# Mutating an antibody Fv against a helix-turn-helix domain protein

A histidine in a loop is the only aromatic residue in this largely polar site on the target, a helix-turn-helix domain protein.

Target sequence: MRVAFAKALKNARKSRELTQEDFSGVSSRTYLSSLERGQKSPTLDKLQTLAQTIGIHCLSLIALTYLYSEKEKDLETLLLRIKNEVESIKKH

Starting Fv: VH: QVQLVQSGAEVKKPGASVKVSCKASGYIFAANIMHWVRQAPGQGLEWMGYIKFADREAKYNEKFKGKATMTSDTSASTAYMELSSLRSDDTAVYYCARPALYTIFFGYWGQGTTVTVSS VL: DIVMTQSPSTLSASVGDRVTITCKASQSVKFSFAWYQQKPGKAPKLLISDAAILQSGVPSRFSGSGSGTEFTLTISSLQPDDFATYFCQQGYNNIWTFGQGTKLEIK

Computed backbone of the complex, before any changes:
Amino acid sequence: MRVAFAKALKNARKSRELTQEDFSGVSSRTYLSSLERGQKSPTLDKLQTLAQTIGIHCLSLIALTYLYSEKEKDLETLLLRIKNEVESIKKH
Amino acid sequence: QVQLVQSGAEVKKPGASVKVSCKASGYIFAANIMHWVRQAPGQGLEWMGYIKFADREAKYNEKFKGKATMTSDTSASTAYMELSSLRSDDTAVYYCARPALYTIFFGYWGQGTTVTVSS
Amino acid sequence: DIVMTQSPSTLSASVGDRVTITCKASQSVKFSFAWYQQKPGKAPKLLISDAAILQSGVPSRFSGSGSGTEFTLTISSLQPDDFATYFCQQGYNNIWTFGQGTKLEIK
């Protein structure tokens, strides 16, 4: 999971032509580098602020992570599972 | 509440330069990037480029390289755009803009700065 | 450069009409696409981001669809407040390109 998240974070950051320095308002460069080397996992709050800096929803980073880890092979199947599970839980 | 407040209207002669400012206030979750957009009278919108507050690096639309210079002052939360060697066809409204939450598209806009170039 | 072409350039319609505006990209922009509304003397307002994601505070009568090279803005039941100029925009290549605009006029 850490390696897959590292890949997801780095790819998402580069897709926006952002450098690690562009996150200096929300994370130290040392911490961001450790995430992109697969050495750490972010808290939920940190995940949210990283995604906001990139300009995407934090669930997009999580979905990419699961796709890169090959735990989920198909994005549409993953999203359908999430939708059905959330709708079932929310009713209770 | 996010606000972008731009400097006032400018009237310039051909050959002069002008520097437009855009001050951001409020909390913005998007990346620390300010975009600039031009709209000539009765015309559409043109993206001019952006400035990044963190490293002060700019990216320009090729059309405006050599015409526009974008800078920033992070401590003042202010972006600047300078237009050089003004011509009458530089007459336009100039907007600053920033991304909305969770997207790269422009959800926050300044009020616009009218630059008029006339002899 | 990616060219964004809107059609029609001008559209006349009545309150209550269903209207559509089309935007074509010269090459695929996937879902990196937005719609803006602009009234005279005002800054543009973001209506829809990422092809179909309605922005907060925008009425549900606005919807977007499409991907790749062809995108559509639909207003299901036109209201008096909707008479404005509409711009499409792509952002796929880390360069933002607007369409030329569509003026929606009251009939």

HC and LC mark the binder's heavy and light chains, each numbered sequentially and not by an antibody scheme. All structures and outcomes here are computational predictions, not experimental measurements.

## Design 1: HC Y102F

HC Y102, in CDR-H3, rests against target H57. Removing its hydroxyl is expected to reduce affinity sharply, so the starting design stays. The mutant cannot be placed reliably on the target, which leaves no contacts to explain the loss.

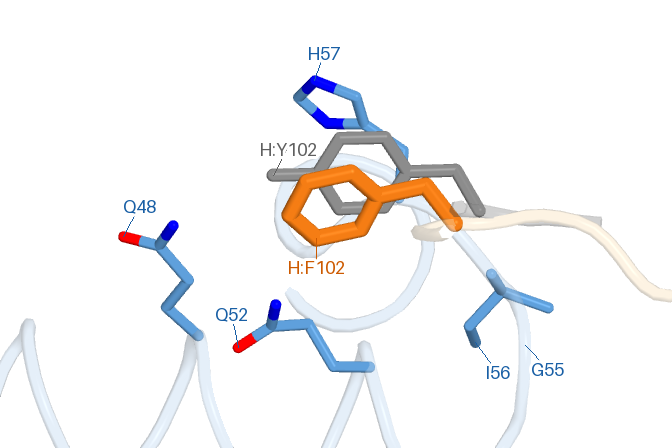
HC Y102F near target Q48, I56 and H57, with the old side chain gray, the new one orange and target residues blue. The close-ups each come from a single predicted structure, whose polar contacts are dashed; some don't hold up in repeat predictions, and the text doesn't count them.

## Design 2: HC D55S

HC D55, in CDR-H2, holds its negative charge close to that of target D22. Serine is favored by the calculation, making this the best design so far. HC S55 hydrogen-bonds to target D22, the pose shifts, and HC K52 gains a hydrogen bond to the target E17 backbone. Trading repulsion for a neutral hydrogen-bond donor probably explains the gain.

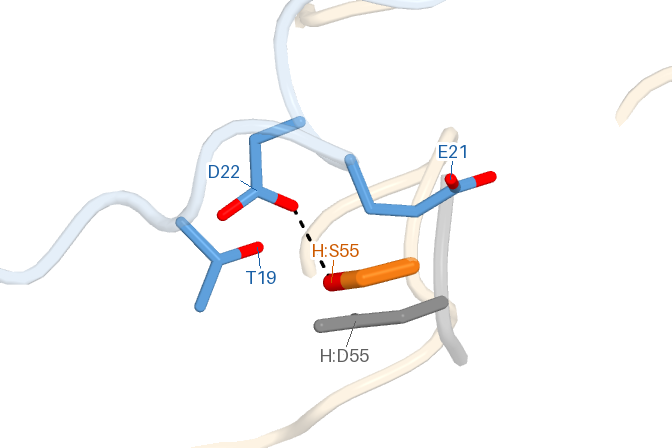
HC D55S beside target T19, E21 and D22.

## Design 3: HC N32P and HC A54S

HC N32 in CDR-H1 has no stable contact, while HC A54 in CDR-H2 lies against target D22. The pair brings a predicted gain and is carried forward. HC P32 meets target T53, and HC S54 touches target E21 and hydrogen-bonds to target S24. The added packing, the new hydroxyl or both could be responsible.

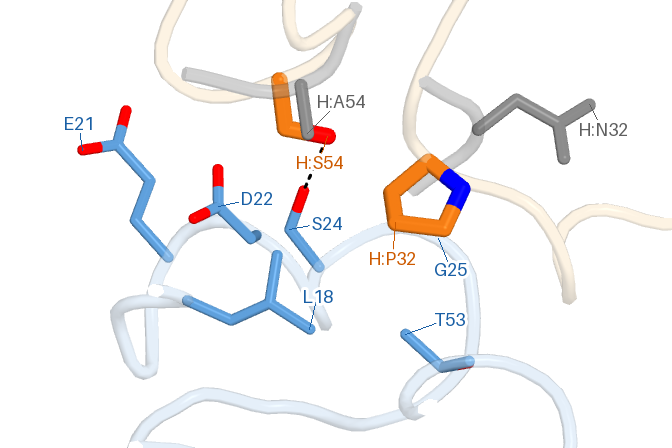
HC N32P and HC A54S with target E21, D22, S24 and T53.

## Design 4: HC Y102Q and LC N94W

HC Y102 now hydrogen-bonds to target Q48 and covers target I56 and H57. LC N94, in CDR-L3, bonds to the target S15 backbone and lies along target R16 and E17. These mutations are strongly disfavored by the calculation and are dropped.

HC Q102 retains only target H57, whereas LC W94 keeps its packing and moves its backbone bond to target R16. Losing tyrosine's contacts is a plausible cause, though tryptophan may contribute.

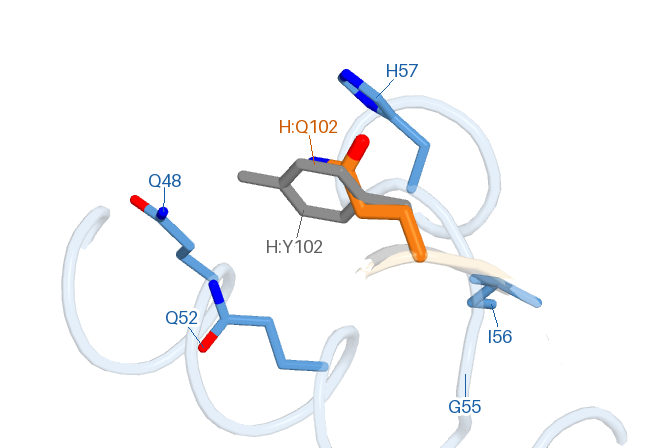
HC Y102Q with target Q48, I56 and H57.

## Design 5: HC F29L and HC P32R

In CDR-H1, HC F29 has no persistent partner and HC P32 sits against target T53. Changing both is expected to hurt badly, and neither change is kept. HC L29 reaches target Q52 and T53, but HC R32 finds no lasting contact and HC Y102 loses its bond to target Q48. The compact proline may have supported both packing and loop shape.

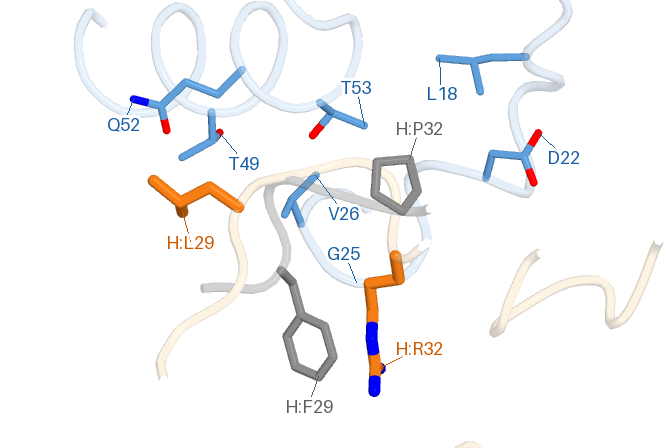
HC F29L and HC P32R near target L18, Q52 and T53.

## Design 6: HC A30F and HC P99R

HC A30 in CDR-H1 only grazes target V26 and T53, and HC P99 in CDR-H3 makes no regular contact. The combination is expected to enhance affinity and becomes the best design so far.

HC F30 packs against target V26 and T53. HC R99 touches target G55 and hydrogen-bonds to the backbone of target Q52 and T53, near a helix end where exposed carbonyls typically suit arginine. Elsewhere, HC Y50 gains a bond to target E17, while HC Y102 loses its bond to target Q48. Fuller packing and backbone recognition may both help.

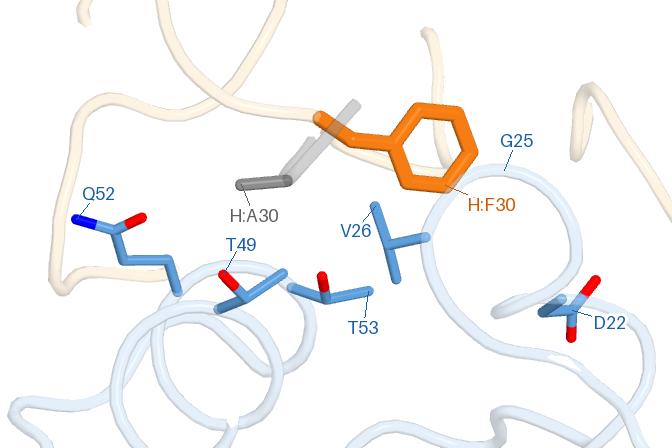
HC A30F facing target V26 and T53.

## Design 7: HC S55Y and LC N94W

HC S55 bonds to target D22 through both side chain and backbone, and LC N94 still engages target S15, R16 and E17. The result is a predicted loss, so both original residues stay. HC Y55 disengages from the target, LC W94 packs without a backbone bond, and HC Y50 loses its bond to target E17. The large rings seem unable to replace the small polar groups.

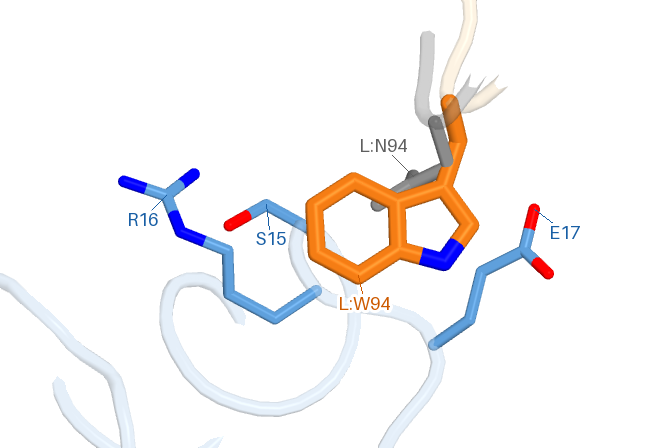
LC N94W alongside target S15, R16 and E17.

## Design 8: HC Y50N and HC I104Y

HC Y50 in CDR-H2 hydrogen-bonds to target E17, and HC I104 in CDR-H3 leans on target R16. The calculation disfavors this pair, which is set aside. HC Y104 still meets target R16, but HC N50 is probably too short to reach target E17. HC Y102 also slips off target I56, so either mutation could carry the cost.

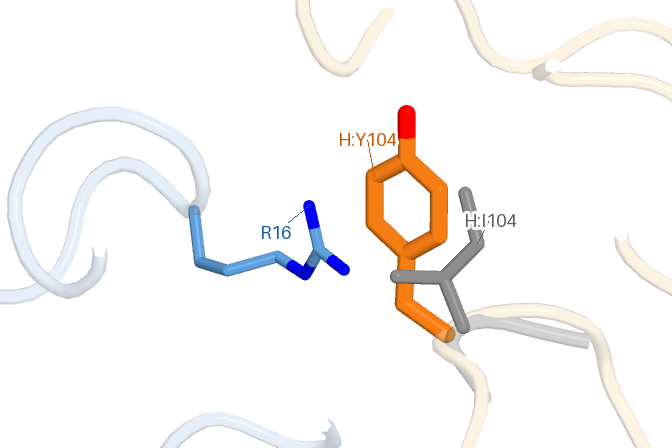
HC I104Y next to target R16.

## Design 9: HC S54R and LC N93S

HC S54 touches target D22 and bonds to target S24, while LC N93 in CDR-L3 brushes target E17. Predicted affinity is essentially unchanged, and the best design so far stands. HC R54 keeps only the contact with target D22, and LC S93 has no stable partner. The bond to target S24 appears dispensable, unless the added positive charge compensates.

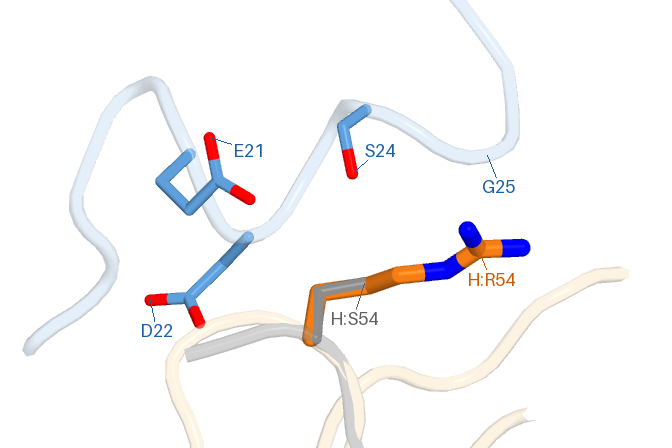
HC S54R among target E21, D22 and S24.

## Design 10: HC F29Q and HC Y102S

HC F29 skims target Q52, and HC Y102 covers target I56 and H57. A large predicted loss rules this pair out. HC Q29 reaches target V26, but HC S102 hardly meets the target loop, and HC F30 moves off target T53. Serine probably cannot fill tyrosine's space, although the rearranged CDR-H1 may also matter.

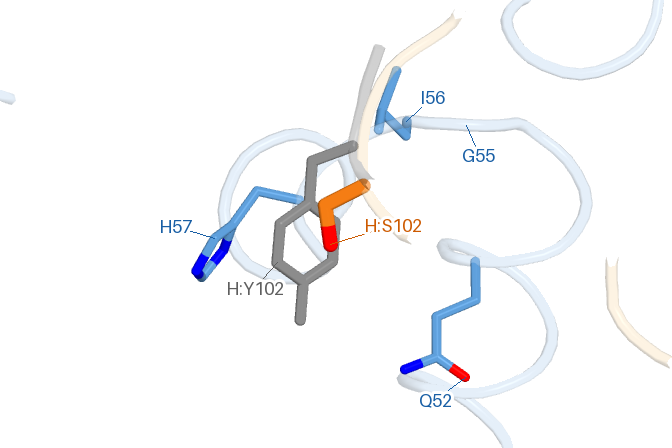
HC Y102S with target G55, I56 and H57.

## Design 11: HC F30N

HC F30 lies across target V26 and T53. The calculation finds little difference with asparagine, so phenylalanine stays. HC N30 still touches target V26 and hydrogen-bonds to target T53, suggesting that a polar contact can substitute for ring packing here.

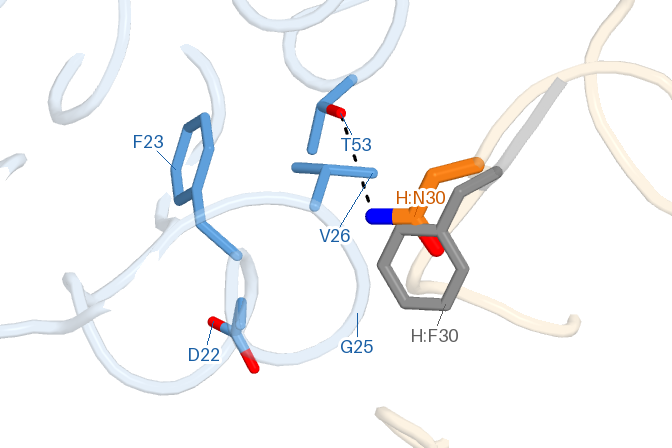
HC F30N near target V26 and T53.

## Design 12: HC F30H and HC S54Y

HC F30 contacts target V26 and T53, and HC S54 contacts target D22 and S24. The pair is expected neither to help nor to hurt and is not adopted. HC H30 preserves the packing and bonds to the target D22 backbone, while HC Y54 settles on target S24 and G25. Both positions seem to accommodate varied side chains.

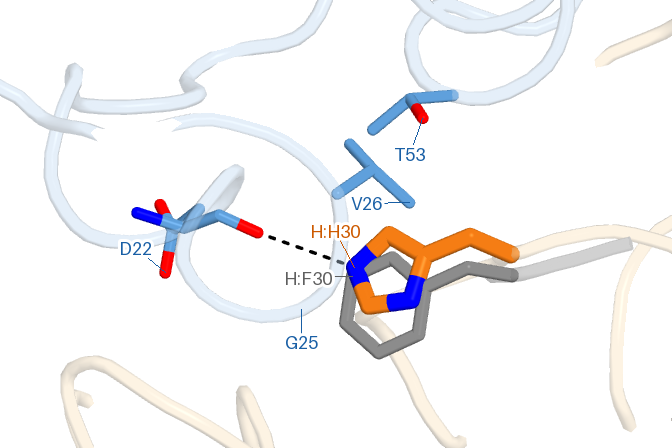
HC F30H with target D22, V26 and T53.

## Design 13: HC E57M and HC Y102W

HC E57 in CDR-H2 has marginal contact with target T19, and HC Y102 sits on target I56 and H57. Together the mutations are expected to reduce affinity and are discarded. HC W102 extends its packing to target Q48 and Q52, but HC M57 has no partner, and HC S54 and S55 lose contacts with target D22. A loosened CDR-H2 may outweigh the broader ring's reach.

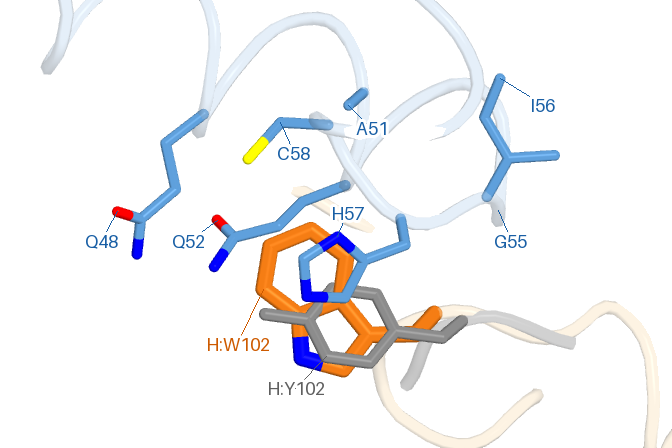
HC Y102W among target Q48, Q52, I56 and H57.

## Design 14: HC S54G and HC R99D

HC S54 engages target D22 and S24, while HC R99 bonds to the backbone of target Q52 and T53. This design is disfavored by the calculation and is not kept. HC G54 makes only glancing contacts, and HC D99 makes no stable ones. Aspartate cannot donate arginine's hydrogen bonds, a likely cost, though glycine's flexibility could add to it.

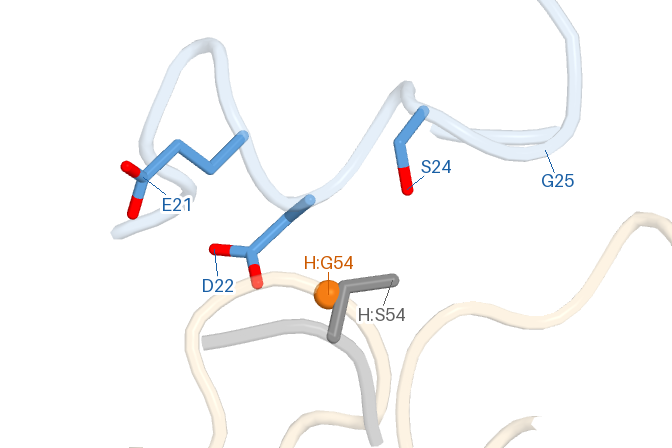
HC S54G beside target E21, D22 and S24.

## Design 15: HC K52N and HC E57Q

HC K52 in CDR-H2 forms a salt bridge with target D22 and bonds to the target E17 backbone, while HC E57 just reaches target T19. The predicted loss is large, and the best design so far is unchanged. HC N52 scarcely meets target D22, HC Q57 is disengaged, and the pose shifts, with HC F30 leaving target V26 and T53. The lysine may help orient the whole interface.

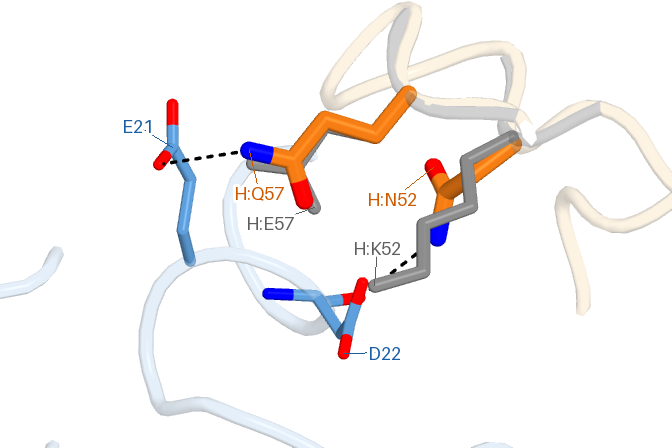
HC K52N and HC E57Q near target E21 and D22, with the old binder overlaid on the new pose.

## Design 16: HC K52Q and HC S54H

HC K52 links target E17 and D22, and HC S54 touches target D22 and S24. Replacing both is expected to hurt greatly, so the pair is dropped. Both new side chains contact target D22, but the salt bridge and backbone bond disappear, and HC P32 and I33 leave target L18. Since HC position 54 accepts other bulky residues, losing lysine is the likelier cause.

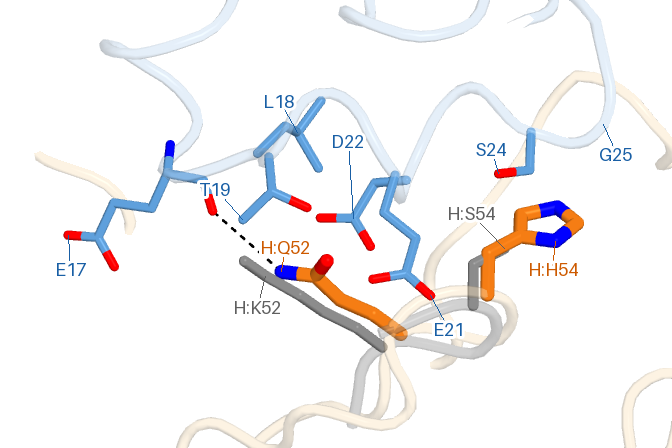
HC K52Q and HC S54H with target E17, L18, D22 and S24.

## The overall best design

Design 6 is the overall best, carrying HC A30F, N32P, A54S, D55S and P99R. It has a confidently modelled interface and a large predicted gain over the start.

Final Fv: VH: QVQLVQSGAEVKKPGASVKVSCKASGYIFFAPIMHWVRQAPGQGLEWMGYIKFSSREAKYNEKFKGKATMTSDTSASTAYMELSSLRSDDTAVYYCARRALYTIFFGYWGQGTTVTVSS VL: DIVMTQSPSTLSASVGDRVTITCKASQSVKFSFAWYQQKPGKAPKLLISDAAILQSGVPSRFSGSGSGTEFTLTISSLQPDDFATYFCQQGYNNIWTFGQGTKLEIK

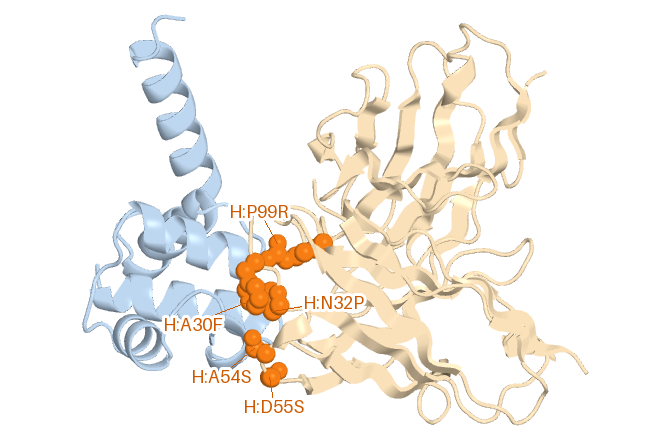
The final complex, with the target pale blue, the binder pale orange and side chains that differ from the start as orange spheres.

## What this target wants from a binder

At acidic target E17 and D22, the predictions favor positive charges and hydrogen-bond donors: HC K52 and K59 for salt bridges, and HC Y50 and S55 for hydroxyl bonds. Only HC D55S is isolated as a gain, so the other assignments rest on paired mutations or modelled contacts.

Along target Q52 to H57, the predictions favor HC R99 bonding to the backbone and tyrosine at HC 102, supported by HC L101 packing and a backbone bond from HC T103. Compact HC P32 covers target L18 and T53, while HC I104 and the small polar LC N94 meet target R16. HC positions 30 and 54 tolerate both polar and aromatic residues.

The calculations argue against an acid at HC 55 and against replacing HC Y102, even with phenylalanine. Paired mutations also caution against removing HC K52, shortening HC Y50, or placing an acid at HC 99 or bulk at HC 32, HC 55 or LC 94.